# Reading a nanobody interface on HypA

A surface that mixes carboxylates with greasy side chains poses an awkward chemical problem: a binder must push water off the nonpolar patches without stranding the neighbouring charges. The target here, hydrogenase maturation factor HypA from Methanothermobacter thermautotrophicus, presents such a site, built mostly from helices.

Target sequence: MHELSMADAIVRTVIDAAEKNDAVEVLEVTVEIGQLTLLNPEQIEFMLDVLSEGTILEGARFNLEVVPVEIECECGYEGVVEADELDHFAPVIKCPACGGHEFHVRAGRECNVKNIKIEKKD

Starting nanobody (VHH): EVQLVESGGGLVQPGGSLTLSCAASGSIFSTYAMAWYRQAPGKKRELVAGIGTSGRARYMDSVKGRFTISRDNAKNSVYLQMNSLRAEDTAVYYCAAYLGREADNTYWGQGTLVTVSS

Backbone model:
């Protein structure tokens, strides 16, 4: 299950960062989720809550930001690929300007921790 | 090994109520997080509600305020009280149990059909 595996990786990353920063509490975590991951943000948020029980993350607010797909096409197009072109069963990315597949994806694959807010003991 | 058996599905009118039950086998039921999923025809299976080992409930926005998840550790059971049912709630409802932190330890029931129709 992709959502659970990703949520577990996120929790481990945040715990490591919090420990390295001597946190006594984690207040808020911001996570970027790229559209190309095909992850459901609501399910990720649920999994993050489940996996946080009994850890320093318990009670933290999770903010999930969805990152759209952006490409740089050989035809010269640079920009977002709209969600209608990301059909769920077999998402095939094509350039909206030329219809081709000769492009570089520059955003939309993220699954990372963007920011954490912690409380430290003086 | 955990076996999950759902029950309580059926035909109900819009605005009506149903209670789904999920009976689990296993002596350590209290160590599982439990969830209800549903799958409407032609759609992906989606999370509806979950309940952690501490009893803390969580709901997807589409059902918040209408559905209530609960657990009874003495009876090895989890329940979904569904009120104010709408046609879009029509689906096969599945019980899931999560053992530990990894998805590889997820167990599923066979599903129970809920139809909301006049």
């Amino acid at each position: 299950m992709h959502e659970l595996s990703m949520a577990d990786a996120i929790v481990r990353t945040v715990i490591d960062a919090a420990e390295k920063n001597d946190a006594v509490e984690v207040l808020e975590v911001t996570v970027e989720i790229g559209q190309l991951t095909l992850l459901n943000p609501e399910q990720i948020e649920f999994m993050l809550d489940v996996l946080s029980e009994g850890t320093i993350l318990e009670g933290a607010r999770f903010n999930l930001e969805v990152v759209p797909v952006e490409i740089e096409c050989e035809c010269g197009y640079e920009g977002v690929v709209e969600a209608d072109e990301l059909d769920h069963f077999a998402p095939v990315i094509k350039c909206p300007a030329c219809g081709g597949h000769e492009f570089h994806v520059r955003a939309g694959r993220e699954c990372n921790v963007k920011n954490i807010k912690i409380e430290k003991k003086d | 090994e955990v076996q999950l058996v759902e029950s309580g599905g059926g035909l109900v009118q819009p605005g009506g109520s149903l209670t789904l039950s999920c009976a689990a086998s296993g002596s350590i039921f209290s160590t599982y997080a439990m969830a209800w999923y549903r799958q409407a025809p032609g759609k992906k299976r989606e999370l509806v509600a979950g309940i952690g080992t501490s009893g803390r409930a969580r709901y997807m926005d589409s059902v918040k305020g209408r559905f209530t998840i609960s657990r009874d550790n003495a009876k090895n059971s989890v329940y979904l009280q569904m009120n104010s049912l709408r046609a879009e709630d029509t689906a096969v409802y599945y019980c899931a149990a999560y053992l530990g932190r990894e998805a590889d330890n997820t167990y599923w029931g066979q599903g129970t059909l809920v139809t909301v129709s006049s």

Every structure and every effect on binding described here is a computational judgement, not a measurement. Numbering runs sequentially along each chain and follows no antibody scheme. Mutations are always in the binder, and each variant is built from and compared with the best design so far.

## The CDR2 and CDR3 loops

R101->M replaces a CDR3 arginine whose partners are unknown, since the starting design cannot be placed reliably on HypA. It makes for an equally poor predicted binder and is not kept. The pose stays uncertain.

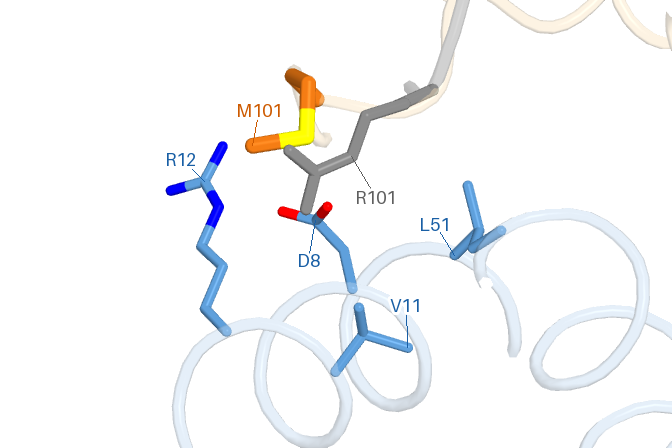
R101->M, with the old side chain gray, the new one orange, and target D8, V11, R12 and L51 blue. These views use one predicted model apiece and draw its polar contacts as dashes; the text goes by what most predictions agree on, which may be fewer bonds.

R58->L removes a charge from CDR2, again with no established partner. The predicted outcome is no change in an already poor affinity, so R58 stays. With neither design reliably docked, this says little about what the position needs in a formed interface.

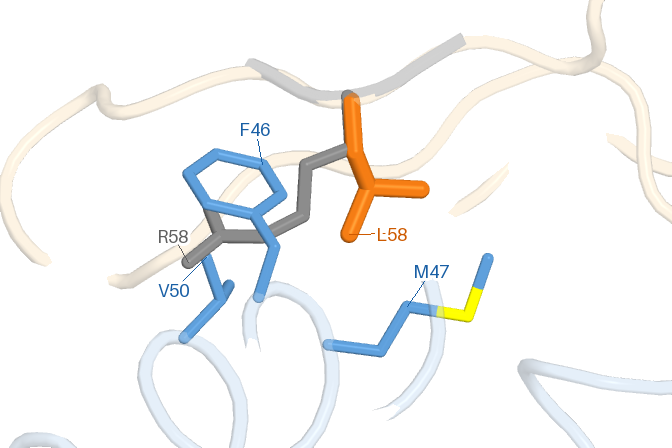
R58->L with target F46, M47 and V50, the old binder overlaid on the new pose.

S54->K puts a long, positive side chain in place of a CDR2 serine with no assignable contacts. With lysine in place, predicted binding is about the same, and the mutation is dropped. No dependable pose emerges.

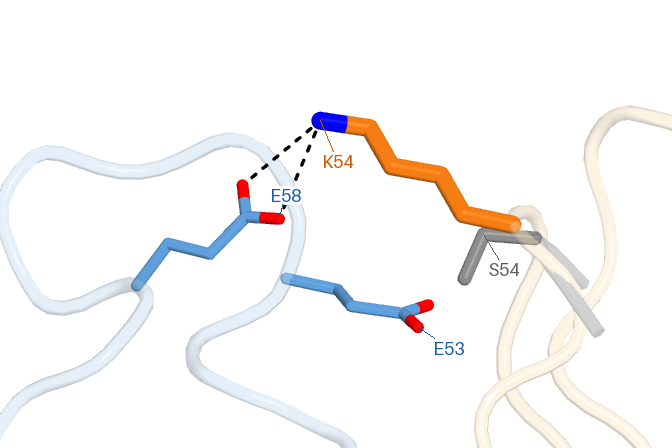
S54->K with target E53 and E58.

T106->I swaps a hydroxyl for hydrocarbon in CDR3, where the threonine's partners are also unknown. Computed affinity rises slightly, making this the best design so far. Extra nonpolar surface may help, but the placement is still too doubtful for contacts to explain the gain.

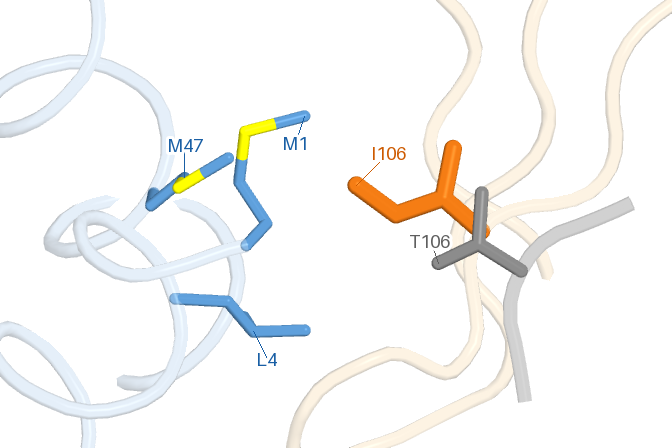
T106->I with target M1, L4 and M47.

R101->K, made with I106 carried forward, keeps the charge of the still unplaced arginine. Its affinity is estimated to be close to that of the best design so far, which stands. The lysine has no trustworthy contacts either.

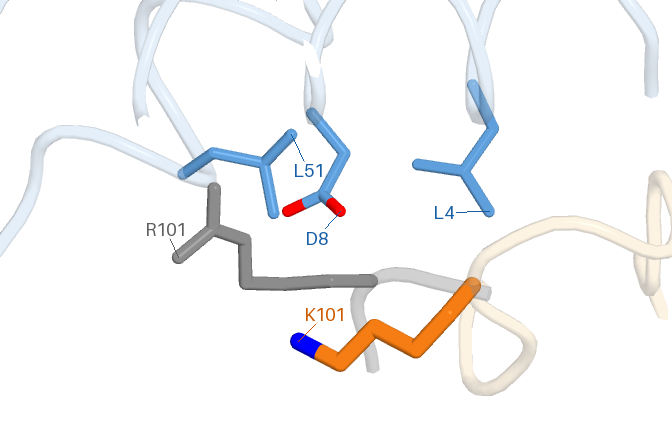
R101->K with target L4, D8 and L51, the old binder overlaid on the new pose.

R58->A, R101->I and I106->T change three residues whose partners remain undefined. Together they make for a worse predicted binder and are discarded. The pose is unresolved; undoing the isoleucine at 106 plausibly contributes, but the effects cannot be separated.

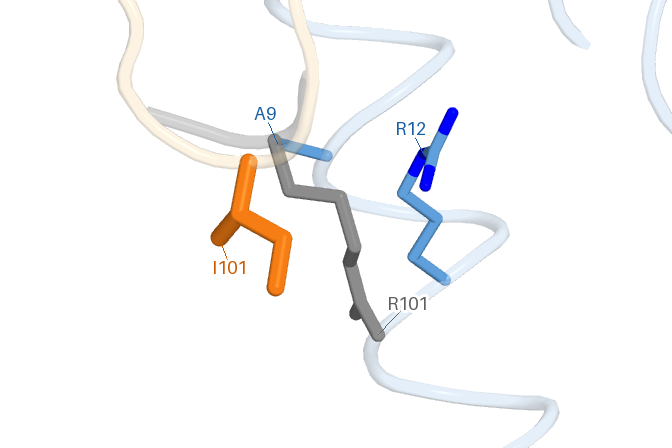
R101->I with target A9 and R12, the old binder overlaid on the new pose.

R101->Y tries an aromatic ring in place of the same unassigned arginine. The prediction is a loss of affinity, so tyrosine is not kept. Without a credible pose, the cause is unclear.

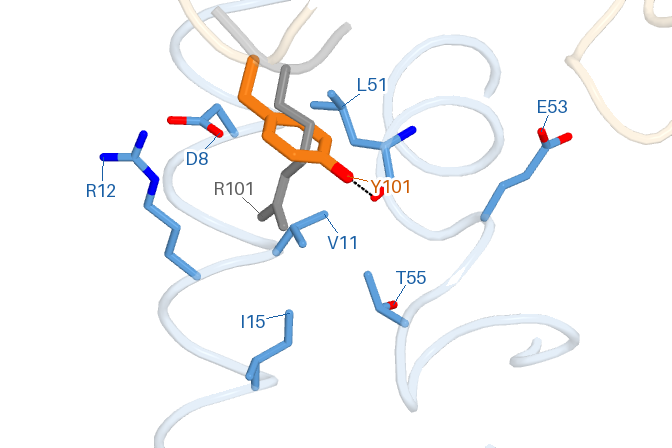
R101->Y with target D8, V11, R12, I15, L51, E53 and T55.

## The target's acidic loop and helical face

S54->R returns to the CDR2 serine, which still has no known partner. With arginine in place, modelled binding is slightly stronger, and this becomes the best design so far. The binder can now be placed, and R54 forms a salt bridge with target E58. Lysine makes no evident difference here, so arginine's reach and broad hydrogen-bonding head may matter beyond charge. However, the lysine variant lacks I106, which clouds the comparison.

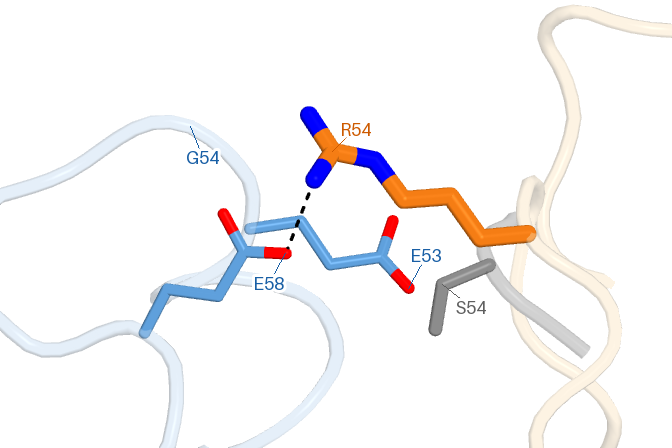
S54->R with target E53, G54 and E58.

A33->M, R58->T and I106->W alter all three CDRs. Beforehand, A33 rests on target V50, R58 lies against F46 and forms a salt bridge with D49, and I106 contacts M1 and L4. Predicted affinity falls, and none is kept. The pose becomes unreliable again. Losing the salt bridge or crowding the interface with larger side chains could each be responsible.

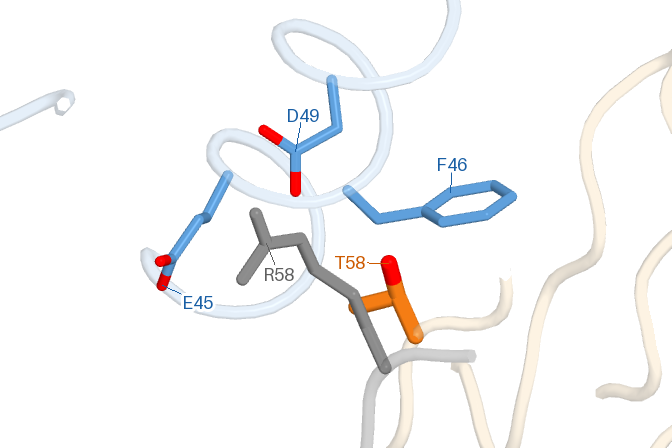
R58->T with target E45, F46 and D49.

T53->R, Y98->I and R101->D come together. T53 hydrogen-bonds to target E53, Y98 sits against target L4, F46 and M47, and R101 hydrogen-bonds to the target backbone at L51. This variant's affinity is estimated to be far higher, and all three mutations are carried forward.

The binder shifts its pose. R53 hydrogen-bonds to the backbone of target L51 and E53, I98 nestles against target L4 and L51, and D101 only grazes target R12. Binder A33 leaves V50, while framework residues Y37, R45 and L47 gain contacts with target L4, M1 and M47, respectively. Perhaps the smaller residue at 98 lets the framework settle while R53 secures CDR2, but no single mutation can claim the gain.

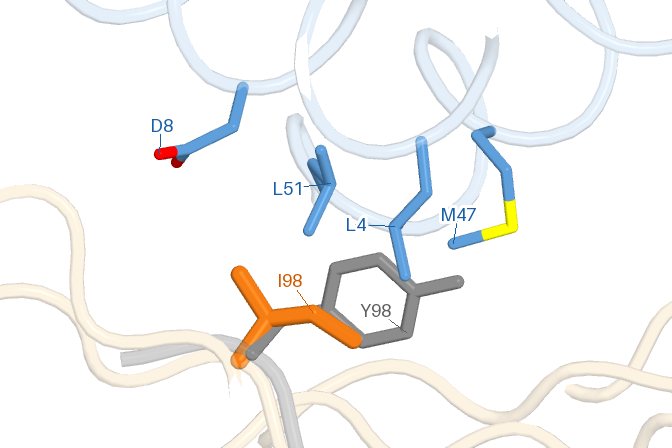
Y98->I with target L4, D8, M47 and L51, the old binder overlaid on the new pose.

## Around target D49 and L4

R58->M replaces an arginine that now forms salt bridges with target E45 and D49 and leans on F46. It makes for a far worse predicted binder and is rejected. Methionine touches the same residues but cannot pair with their carboxylates. The pose moves: binder Y37 trades target L4 for a hydrogen bond to Q43, and binder R45 loses target M1. Nonpolar contact apparently cannot substitute for charge here.

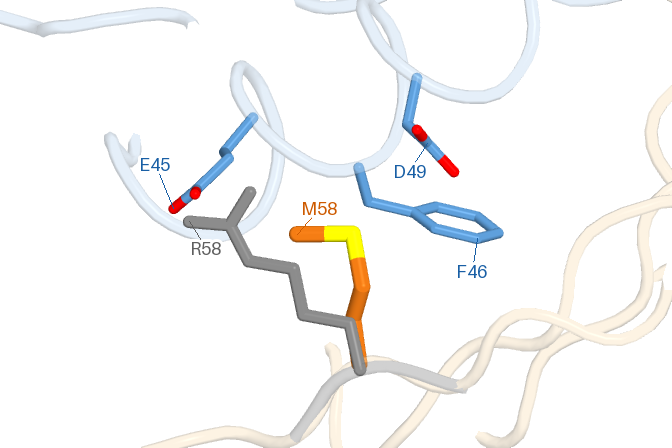
R58->M with target E45, F46 and D49, the old binder overlaid on the new pose.

I98->Y, E102->L and I106->T all lie in CDR3. I98 contacts target L4 and L51, E102 brushes R12, and I106 contacts L4 and S5. The predicted outcome is a large loss of affinity, so the set is dropped. Y98 keeps its predecessor's partners and adds a hydrogen bond to target D8, L102 rests on R12, and T106 retains only L4. Elsewhere, binder Y37 and R45 lose target L4 and M1, and the R53 side chain loses the E53 backbone. These losses may outweigh the local additions, though no mutation is isolated.

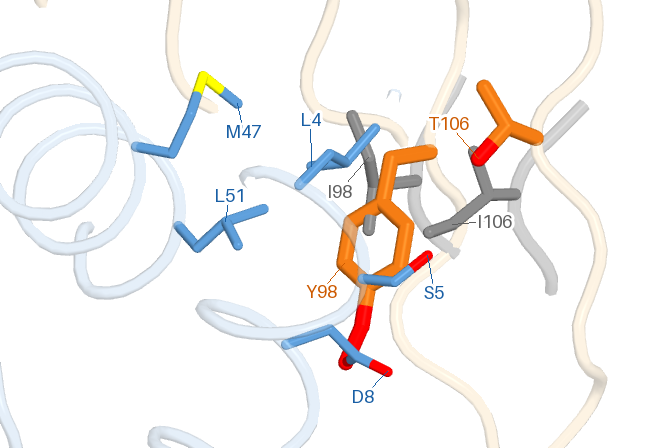
I98->Y and I106->T with target L4, S5, D8, M47 and L51.

R56->N, Y59->M and D104->Y span CDR2 and CDR3. R56 holds target D49 through a salt bridge and a hydrogen bond to its backbone, whereas Y59 and D104 only skim target F46 and D8. With these mutations in place, predicted binding is weaker, and they are not kept. N56 still hydrogen-bonds to D49 but has no charge, while M59 and Y104 remain marginal. The lost salt bridge is a plausible, unproven cause, and new CDR3 backbone bonds to target R12 do not make up the deficit.

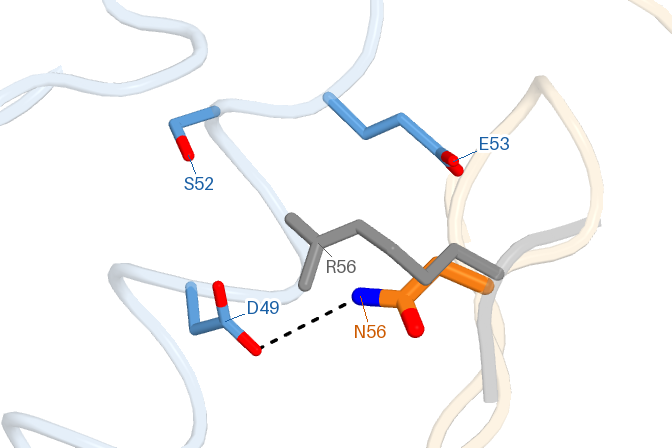
R56->N with target D49, S52 and E53.

R58->L recurs, with the arginine now bridging target E45 and D49 and touching F46. Computed affinity falls sharply, and R58 stays. Leucine keeps only F46, and the binder shifts, losing framework contacts with target M1, L4 and M47 despite gaining others. As with methionine, the missing charge pairing seems to unseat the pose. The same mutation probably costs nothing in the starting design because there is no settled interface to lose.

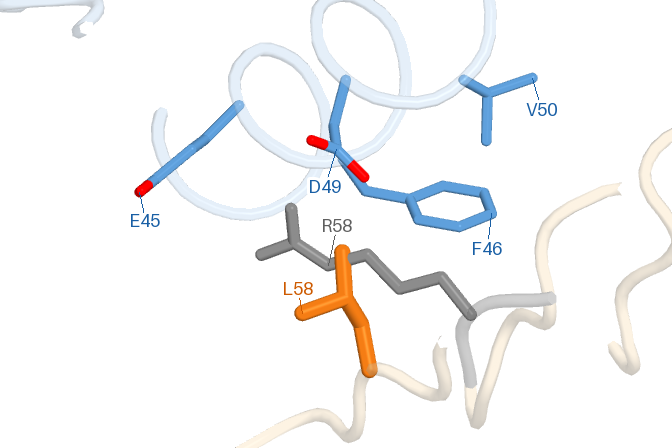
R58->L with target E45, F46, D49 and V50.

## The whole interface

The best design overall carries T53->R, S54->R, Y98->I, R101->D and T106->I. It is predicted to bind far better than the start, with moderate confidence in the modelled interface.

Final sequence: EVQLVESGGGLVQPGGSLTLSCAASGSIFSTYAMAWYRQAPGKKRELVAGIGRRGRARYMDSVKGRFTISRDNAKNSVYLQMNSLRAEDTAVYYCAAILGDEADNIYWGQGTLVTVSS

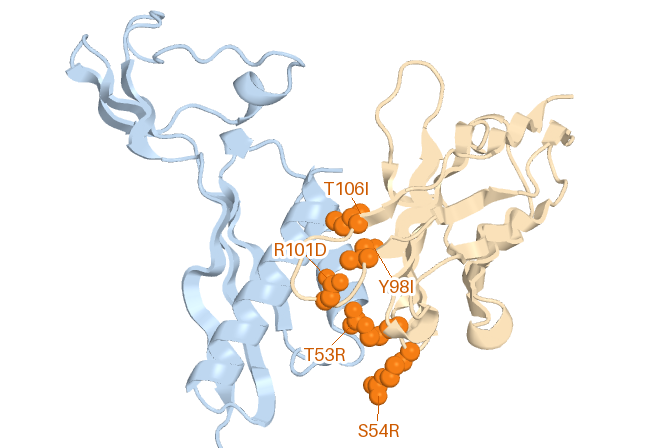
The final complex, with the target pale blue, the binder pale orange, and side chains that differ from the start as orange spheres.

The predictions favor an arginine-rich CDR2 facing HypA's acidic side. Binder R58, paired with target E45 and D49, has the clearest support. R54 adds a slight benefit and reaches target E58, while R53 and R56, tested only alongside other mutations, engage the stretch from target D49 to E53.

On the nonpolar side, they favor medium-sized aliphatic residues, here isoleucine, at binder 98 and 106 around target L4, although only 106 is tested alone. Framework Y37, R45 and W108 cover the target's N-terminal end, and binder L47 and M60 meet target F46. Position 101 makes little direct contact in the final pose.

The predictions argue against neutral replacements for R58 and, more tentatively, against removing the charge at 56, placing bulky aromatics at 98 or 106, or returning 106 to threonine. They favor keeping the CDR2 salt bridges and the framework packing in place together over adding local contacts at their expense.